Student: The target is the IrrE N-terminal-like domain-containing protein: MKKKEIFELAKKLATEYRSDPKRLAKELGIVVKYRSFNNHSGSCIRMNGKQLIVINTRMSTLKQLFVLAHEIAHLLLHPYEATIIRYFSFSESKIEFEANYFAVVFFSESEIEFEEDEEIKQLINNIIL

The starting antibody Fv, numbered sequentially along each chain, is: VH: EVKLEESGGGLVQPGGSMKLSCATSGFSRNYWKVDWVRQSPEKGLEWVAEIIVIFGVSATYYAESVKGRFTISRDDSKRRVYLQMNTLRAEDTGIYYCTGEGPLISGFAYWGQGTLVTVSA VL: DVVMTQTPLSLPVSLGNQASISCRSSQSLLSYFGDNFLHWYLQKPGQSPKLLIYKASNRLSGVPDRFSGSGSGTDFTLKISRVEAEDLGVYFCSQGRGDPSTFGSGTKLEIK

Backbone model:
Amino acid sequence: MKKKEIFELAKKLATEYRSDPKRLAKELGIVVKYRSFNNHSGSCIRMNGKQLIVINTRMSTLKQLFVLAHEIAHLLLHPYEATIIRYFSFSESKIEFEANYFAVVFFSESEIEFEEDEEIKQLINNIIL
Amino acid sequence: EVKLEESGGGLVQPGGSMKLSCATSGFSRNYWKVDWVRQSPEKGLEWVAEIIVIFGVSATYYAESVKGRFTISRDDSKRRVYLQMNTLRAEDTGIYYCTGEGPLISGFAYWGQGTLVTVSA
Amino acid sequence: DVVMTQTPLSLPVSLGNQASISCRSSQSLLSYFGDNFLHWYLQKPGQSPKLLIYKASNRLSGVPDRFSGSGSGTDFTLKISRVEAEDLGVYFCSQGRGDPSTFGSGTKLEIK
């Protein structure tokens, strides 16, 4: 999947849903739950036509929003790779790059200040370079 | 609405340098992109260089024909993007446009009026 | 690079008649999500190019409905149902799927 194609989709959805990943999840019929884990990320599950995202509440509010958009991206971009996704999604795989790129672009139309989070700032540097 | 206006073109000898300016307005805070496109009778429309800015972080990209000779920079306080052109060649002659993207496409939606660059002995 | 081939290079037309311009790409412009990254521009004499149609068939706001774009993949067509004097100029196609973005050589629409 080409980077430009992900960009166009993310910008279109950002415009339509005002860069709000909770609104996007609701429109797509995705159930979002918030739970505390030992791992500091989230997961997405597609099973029997149902879609679920679980977000780790131990993260900051900014990270929770980012991870929500990231997991939505897996459900949109990787429909045949979608599994019971666990925290090990830190890999530098093409799938993880694509999900992170979608999330960055999805929030680019908003006034959110991701540059205040050093982890997200580093991720942005790695994605656009 | 995105608006762009180029300036700084003119006559220059081969091997010389020139700096183009693009006055910009209408870009969003956390994301914008400017592409330079040139037009010549021999090659038509040709993408030259790009600057993309996301959450204050910028990246620049260049066509192979200009890589190492051209540099994009920005001045956010003046809302300007610059194209520094060094070691100019006759084939760099053309009209240079700065362009911006629209909400529905990622490129060339808005064009400035262009500035003519002539590289001639 | 993706090569964009426009035909014809010159298109003489009588006012009121239909004009048809072809653009062919060396690689498919159809994205994974079903969008064709093919765009049409008009450059009137002495002016910069102006976007007319984006993603093969979508008219930009303010573009008359006598302009229509069609096609998918590698073959695309711009039609003008009833040419008016304000439509005269050079038409370009561009592709935004491959890196770098590339343009066709142009089609000059002129009075027969």
């Amino acid at each position: 999947m080409k980077k430009k194609e992900i960009f166009e989709l993310a910008k279109k959805l950002a415009t339509e849903y005002r860069s709000d990943p909770k609104r996007l999840a609701k429109e797509l019929g995705i159930v979002v739950k918030y739970r505390s884990f030992n791992n500091h990320s989230g997961s997405c599950i597609r099973m029997n036509g149902k879609q679920l995202i679980v977000i780790n509440t131990r993260m900051s509010t900014l990270k929770q929003l980012f991870v929500l958009a990231h997991e939505i991206a897996h459900l949109l971009l990787h429909p045949y790779e979608a599994t019971i996704i666990r925290y090990f999604s830190f890999s530098e795989s093409k799938i993880e790059f694509e999900a992170n790129y979608f999330a960055v672009v999805f929030f680019s139309e908003s006034e959110i200040e991701f540059e205040e989070d050093e982890e997200i700032k580093q991720l942005i540097n790695n994605i656009i370079l | 609405e995105v608006k762009l206006e180029e300036s700084g073109g003119g006559l220059v000898q081969p091997g010389g340098s020139m700096k183009l300016s693009c006055a910009t307005s209408g870009f969003s805070r956390n994301y914008w992109k400017v592409d330079w496109v040139r037009q010549s009778p021999e090659k038509g429309l040709e993408w030259v260089a790009e600057i993309i800015v996301i959450f204050g972080v910028s990246a620049t990209y260049y066509a192979e024909s200009v890589k190492g000779r051209f540099t994009i920079s920005r001045d956010d306080s003046k809302r300007r993007v610059y194209l520094q052109m060094n070691t100019l060649r006759a084939e760099d002659t053309g009209i240079y446009y700065c362009t911006g993207e629209g909400p529905l496409i990622s490129g060339f939606a808005y064009w400035g009026q262009g500035t003519l660059v002539t590289v001639s002995a | 690079d993706v090569v964009m081939t426009q035909t014809p290079l010159s298109l003489p037309v009588s006012l009121g008649n239909q004009a048809s311009i072809s653009c062919r790409s060396s690689q498919s412009l159809l994205s994974y999500f079903g969008d064709n990254f093919l765009h049409w521009y008009l450059q009137k004499p002495g002016q910069s190019p102006k976007l007319l149609i984006y993603k093969a068939s979508n008219r930009l706001s303010g573009v008359p409905d006598r302009f229509s774009g069609s096609g998918s993949g590698t073959d695309f067509t711009l039609k003008i149902s009833r040419v008016e004097a304000e439509d005269l100029g050079v038409y370009f196609c561009s592709q935004g799927r491959g890196d770098p973005s590339t343009f066709g050589s142009g089609t000059k629409l002129e009075i027969k």

Tutor: All structures and binding effects here are computed predictions, not measurements.

Student: Heavy-chain Asn30 rests against target Ser108 and hydrogen-bonds to the backbone of Ser110 and Ile112. Would N30Y improve our hit?

Tutor: No, it is a large predicted setback, with no reliable binding pose. A bulky ring probably cannot reproduce the small amide's bonds to this loop.

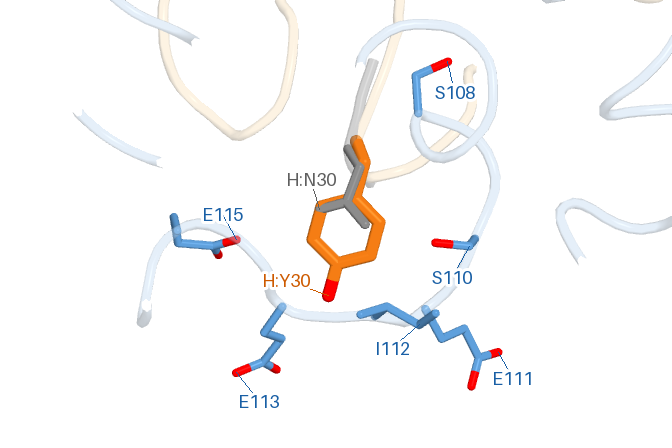
Heavy-chain N30Y near target Ser108, Ser110 and Ile112, with the old side chain gray, the new one orange and target residues blue. Only one of the repeated predictions is pictured each time, with dashes for its possible hydrogen bonds; the text goes by what most predictions agree on, which may be fewer bonds.

Student: Heavy-chain Phe55 nestles among target Val104, Phe107, Ser108, Ile112, Phe114 and Ile124, while light-chain Ser31 meets target Glu5. Does heavy-chain F55L + light-chain S31R improve or spoil binding?

Tutor: It is predicted to spoil it badly, and no convincing complex forms. Leucine may underfill that hydrophobic patch, though the arginine could also be responsible.

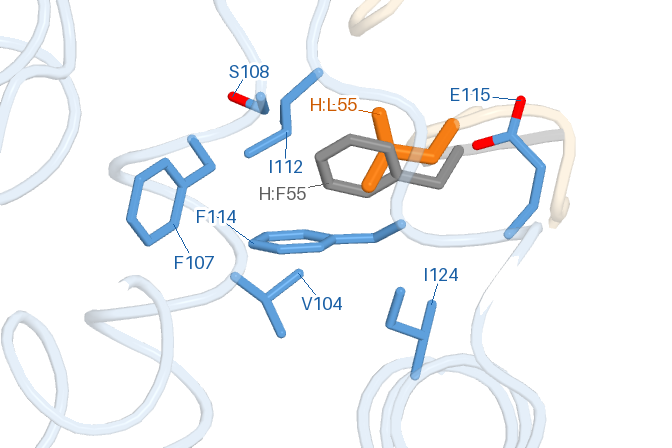
Heavy-chain F55L, overlaid on the earlier pose, among target Val104, Phe107, Phe114 and Ile124.

Student: Light-chain Phe37 lies against target Lys4, Glu5 and Glu8, and light-chain Asp99 forms a salt bridge with that lysine. Would F37V + D99L tighten or loosen the grip?

Tutor: Loosen it greatly, in the prediction, leaving the pose uncertain. Losing both a broad ring and a complementary charge may leave target Lys4 poorly held.

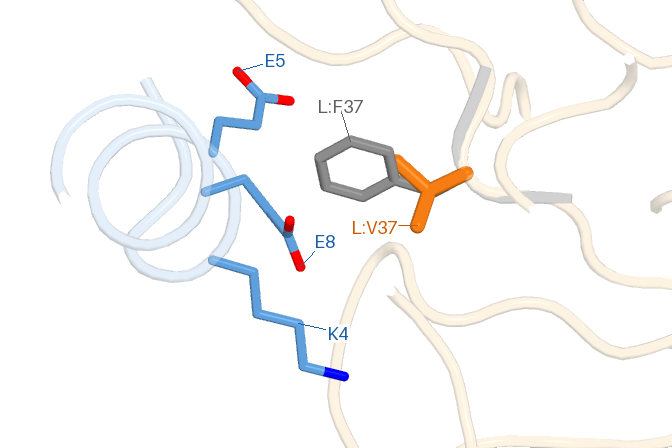
Light-chain F37V, overlaid on the earlier pose, beside target Lys4, Glu5 and Glu8.

Student: Heavy-chain Ser58 grazes target Ile128, and light-chain Phe33 contacts target Met1, Glu5, Leu9 and Leu77. How does heavy-chain S58I + light-chain F33R change binding?

Tutor: It sharply erodes predicted binding, with no dependable pose. Arginine's charge probably suits that largely nonpolar patch poorly, but its effect is not isolated.

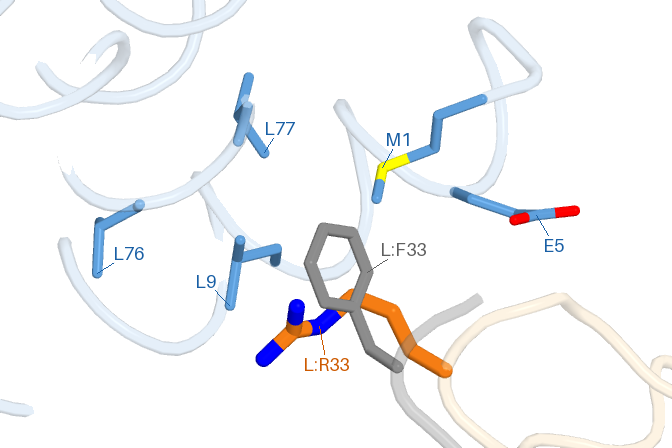
Light-chain F33R near target Met1, Glu5, Leu9 and Leu77.

Student: Heavy-chain Leu104 brushes target Glu8. Light-chain Tyr32 touches target Met1, and its backbone hydrogen-bonds to target Glu5. What would you expect from heavy-chain L104A + light-chain Y32K?

Tutor: I would expect stronger binding, and this becomes the working design. Light-chain Lys32 keeps the Met1 contact but loses the hydrogen bond, while heavy-chain Ala104 has no stable partner. Heavy-chain Arg29 gains contact with target Glu111, but other contacts vanish, so the gain has no clear explanation.

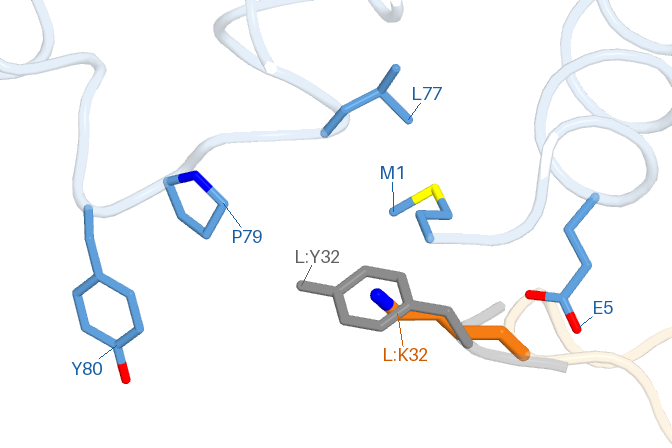
Light-chain Y32K beside target Met1 and Glu5.

Student: Heavy-chain Tyr31 leans on target Phe7, Lys11 and Ser108, and heavy-chain Val57 on target Ile124, Asn125, Ile128 and Leu129. How does Y31G + V57P fare against the working design?

Tutor: It is predicted to fare worse. Proline keeps valine's partners, whereas glycine only skims target Ser108. That suggests the missing ring matters, although proline could also strain its loop.

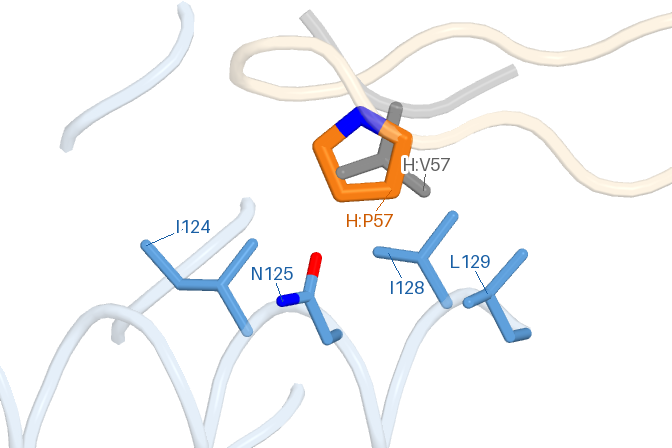
Heavy-chain V57P against target Ile124, Asn125, Ile128 and Leu129.

Student: Heavy-chain N30S + Y31M replaces both the amide bonded to the target's loop backbone and the ring against target Phe7. Would that be an improvement?

Tutor: No, a major computed setback, without a trustworthy pose. Serine may be too short for those bonds, and methionine lacks tyrosine's flat face.

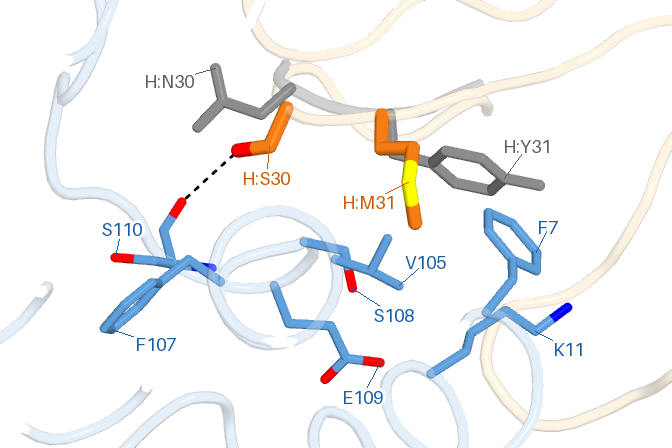
Heavy-chain N30S + Y31M near target Phe7, Lys11, Ser108 and Ser110.

Student: Heavy-chain Tyr31 and Ile52 both touch target Phe7. Does Y31D + I52T tend to improve or spoil binding?

Tutor: It spoils modelled binding severely, and the antibody finds no clear placement. Smaller, more polar side chains probably cover that phenylalanine poorly.

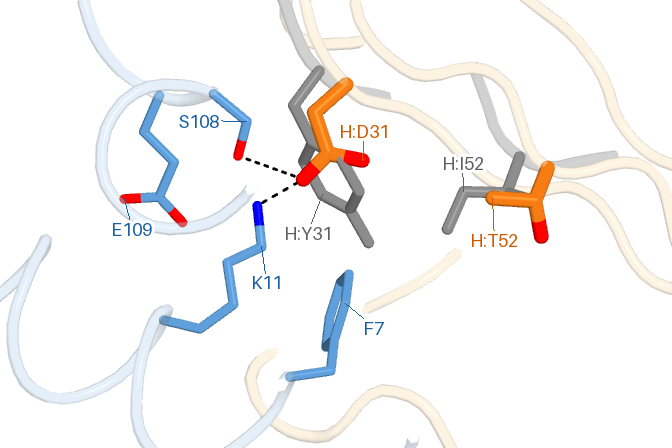
Heavy-chain Y31D + I52T near target Phe7, Lys11 and Ser108.

Student: Heavy-chain Y31I + F55L swaps the rings against target Phe7 and the Phe107 patch for aliphatic side chains. Would the grip tighten or loosen?

Tutor: The predicted grip loosens drastically, with no settled pose. Hydrophobicity alone seems insufficient, so ring size or shape may matter at one or both positions.

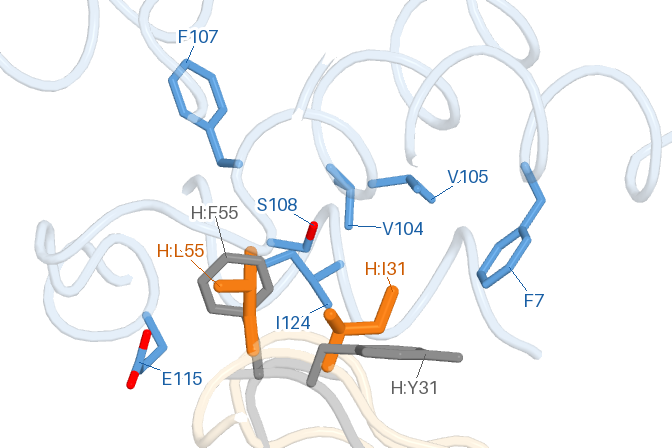
Heavy-chain Y31I + F55L among target Phe7, Val104, Phe107 and Ile124.

Student: And how does heavy-chain Y31H + light-chain F33M change binding, given that the old rings lie against target Phe7 and Leu9, respectively?

Tutor: It erodes predicted binding heavily, and no credible complex emerges. Histidine is smaller and methionine more flexible than what they replace, so either could weaken the packing.

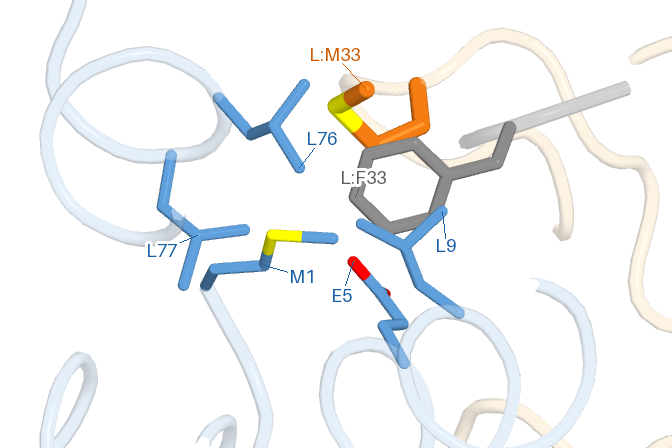
Light-chain F33M near target Met1, Leu9 and Leu77.

Student: Heavy-chain Arg29 lies along target Glu111 and Glu113 and forms a salt bridge with Glu115. What should R29H do to binding strength?

Tutor: It is expected to weaken it greatly, leaving the pose unresolved. Histidine is shorter and mostly neutral, probably a poor match for this acidic loop.

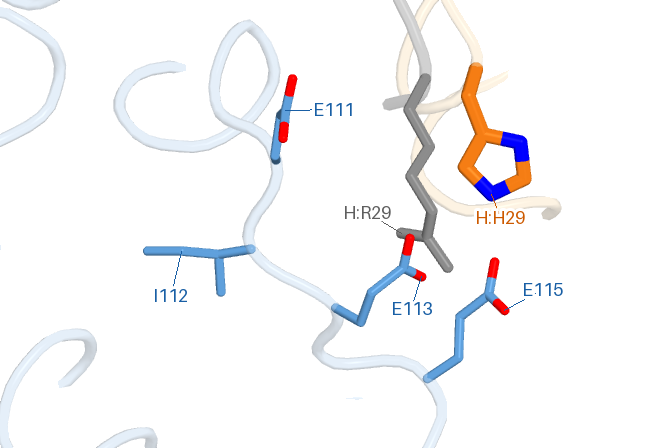
Heavy-chain R29H beside target Glu111, Glu113 and Glu115.

Student: Heavy-chain Ser28 just reaches target Glu109, and heavy-chain Ile54 sits against target Ile128. How does S28D + I54G compare with the working design?

Tutor: It fares far worse in the prediction, with no reliable placement. Aspartate may repel the acidic loop, while glycine removes a hydrophobic side chain. Their effects cannot be separated here.

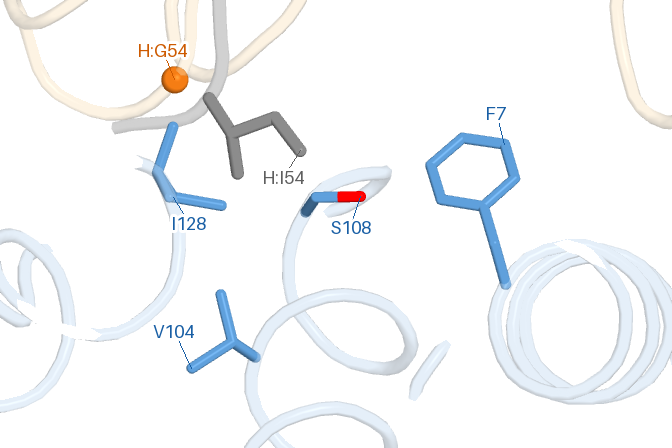
Heavy-chain I54G, overlaid on the earlier pose, near target Phe7, Val104 and Ile128.

Student: Light-chain Asp99 pairs with target Lys4. Would switching to D99E improve our hit?

Tutor: No, it is predicted to be a lateral change, so aspartate stays. Glutamate keeps the charge but hardly contacts the lysine, suggesting that this particular salt bridge is dispensable.

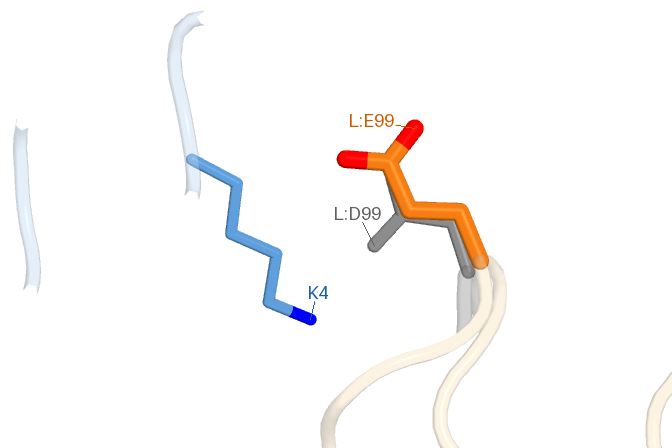
Light-chain D99E beside target Lys4.

Student: Heavy-chain Val57 contacts the target's C-terminal stretch, while heavy-chain Glu101 now has no consistent partner. Does V57R + E101Q improve or spoil binding?

Tutor: It improves predicted binding, and both mutations join the working design. Arginine still lies against target Ile124 and Asn125, and hydrogen-bonds to their backbone and that of Ile127. Glutamine grazes target Lys11, and heavy-chain Ile54, Ala59 and Tyr61 pick up target Leu129. Arginine may suit exposed carbonyls at this helix end, though removing the glutamate's charge could also help.

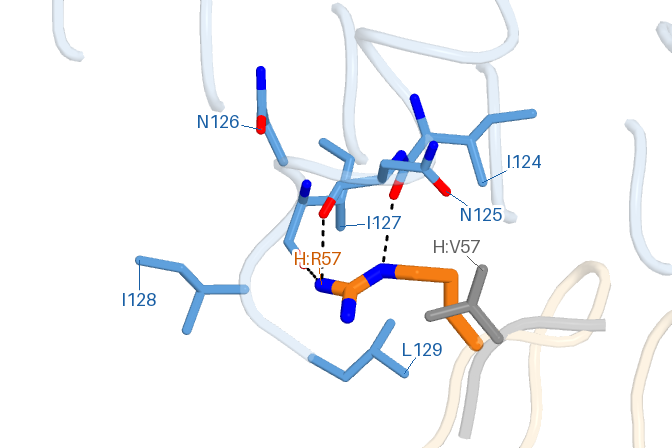
Heavy-chain V57R near target Ile124, Asn125, Ile127 and Leu129.

Student: Light-chain Asp35 makes a salt bridge with target Lys12. Would D35L tighten or loosen the grip?

Tutor: Tighten it, by prediction, so the working design takes it on. Leucine rests against target Glu8 and Lys12, and light-chain Phe37 gains contact with target Lys4 and Glu5. Covering those side chains' carbon atoms, and removing a negative charge near Glu8, may outweigh the lost bridge.

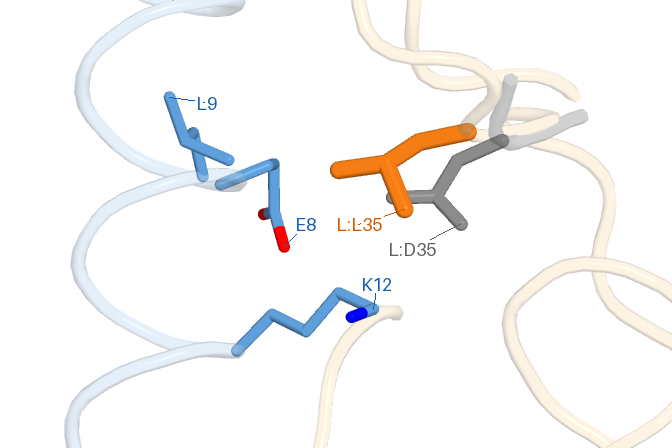
Light-chain D35L beside target Glu8, Leu9 and Lys12.

Student: Heavy-chain Asn30 still holds the backbone of target Ser110 and Ile112. How does N30R change binding?

Tutor: It erodes computed binding sharply. Yet arginine keeps those bonds and adds salt bridges to target Glu113 and Glu115. Its neighbours may pay for its size: heavy-chain Ser28 and Arg29 lose bonds to target Glu111, and heavy-chain Tyr31 comes off target Ser108.

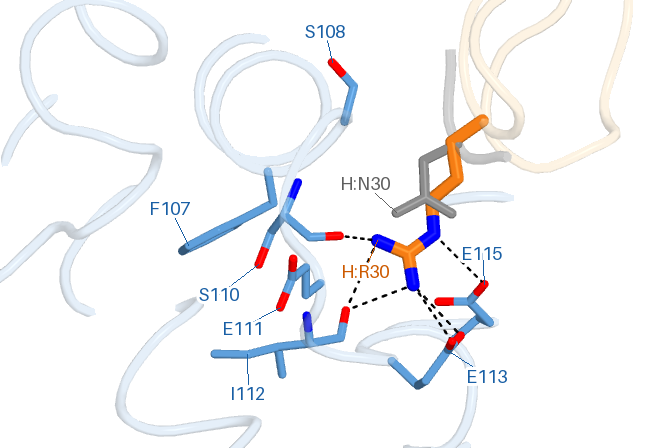
Heavy-chain N30R near target Ser110, Ile112, Glu113 and Glu115.

Student: Heavy-chain Ser106 hydrogen-bonds to target Glu8, and light-chain Lys55 lightly touches target Glu8 and Lys12. What would you expect from heavy-chain S106R + light-chain K55R?

Tutor: Much weaker predicted binding, without a convincing pose. Despite the nearby acid, there may be too little room for arginine, particularly in place of serine.

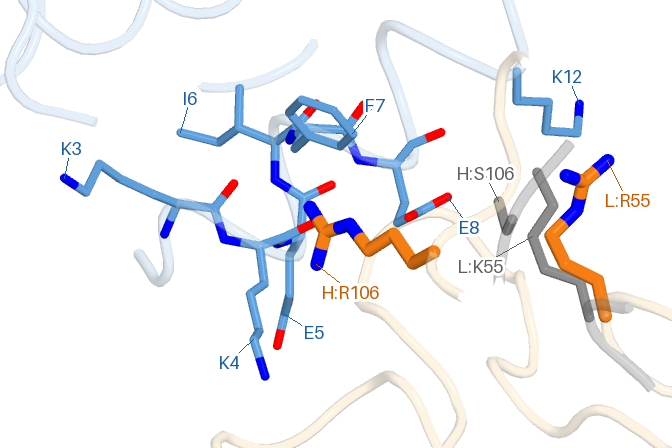
Heavy-chain S106R + light-chain K55R, overlaid on the earlier pose, near target Lys4, Phe7, Glu8 and Lys12.

Student: Which design comes out best?

Tutor: The one carrying heavy-chain V57R + E101Q + L104A and light-chain Y32K + D35L, predicted to bind far better than the start: VH: EVKLEESGGGLVQPGGSMKLSCATSGFSRNYWKVDWVRQSPEKGLEWVAEIIVIFGRSATYYAESVKGRFTISRDDSKRRVYLQMNTLRAEDTGIYYCTGQGPAISGFAYWGQGTLVTVSA VL: DVVMTQTPLSLPVSLGNQASISCRSSQSLLSKFGLNFLHWYLQKPGQSPKLLIYKASNRLSGVPDRFSGSGSGTDFTLKISRVEAEDLGVYFCSQGRGDPSTFGSGTKLEIK

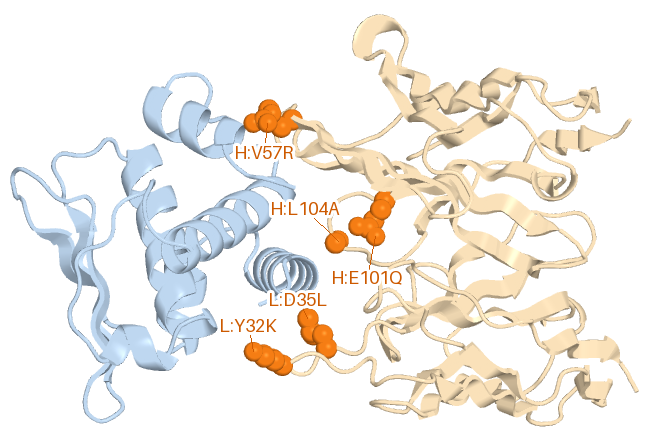
The final complex, with the target pale blue, the binder pale orange and the mutated side chains as orange spheres.

Student: So what does this target want from a binder?

Tutor: The predictions favor keeping aromatic rings on its hydrophobic patches: heavy-chain Phe55 by target Phe107, heavy-chain Tyr31 on target Phe7, and light-chain Phe33 and Phe37 along the target's N-terminal helix. That evidence comes entirely from paired mutations.

Single mutations support heavy-chain Arg29 for its charge beside the acidic loop, compact heavy-chain Asn30 for bonding to that loop's backbone, and nonpolar light-chain Leu35 across target Glu8 and Lys12. Heavy-chain Arg57 appears to suit the target's C-terminal backbone, and either acid serves at light-chain position 99.

The predictions argue against shrinking those rings, enlarging heavy-chain Asn30, or adding salt bridges at the expense of neighbouring contacts.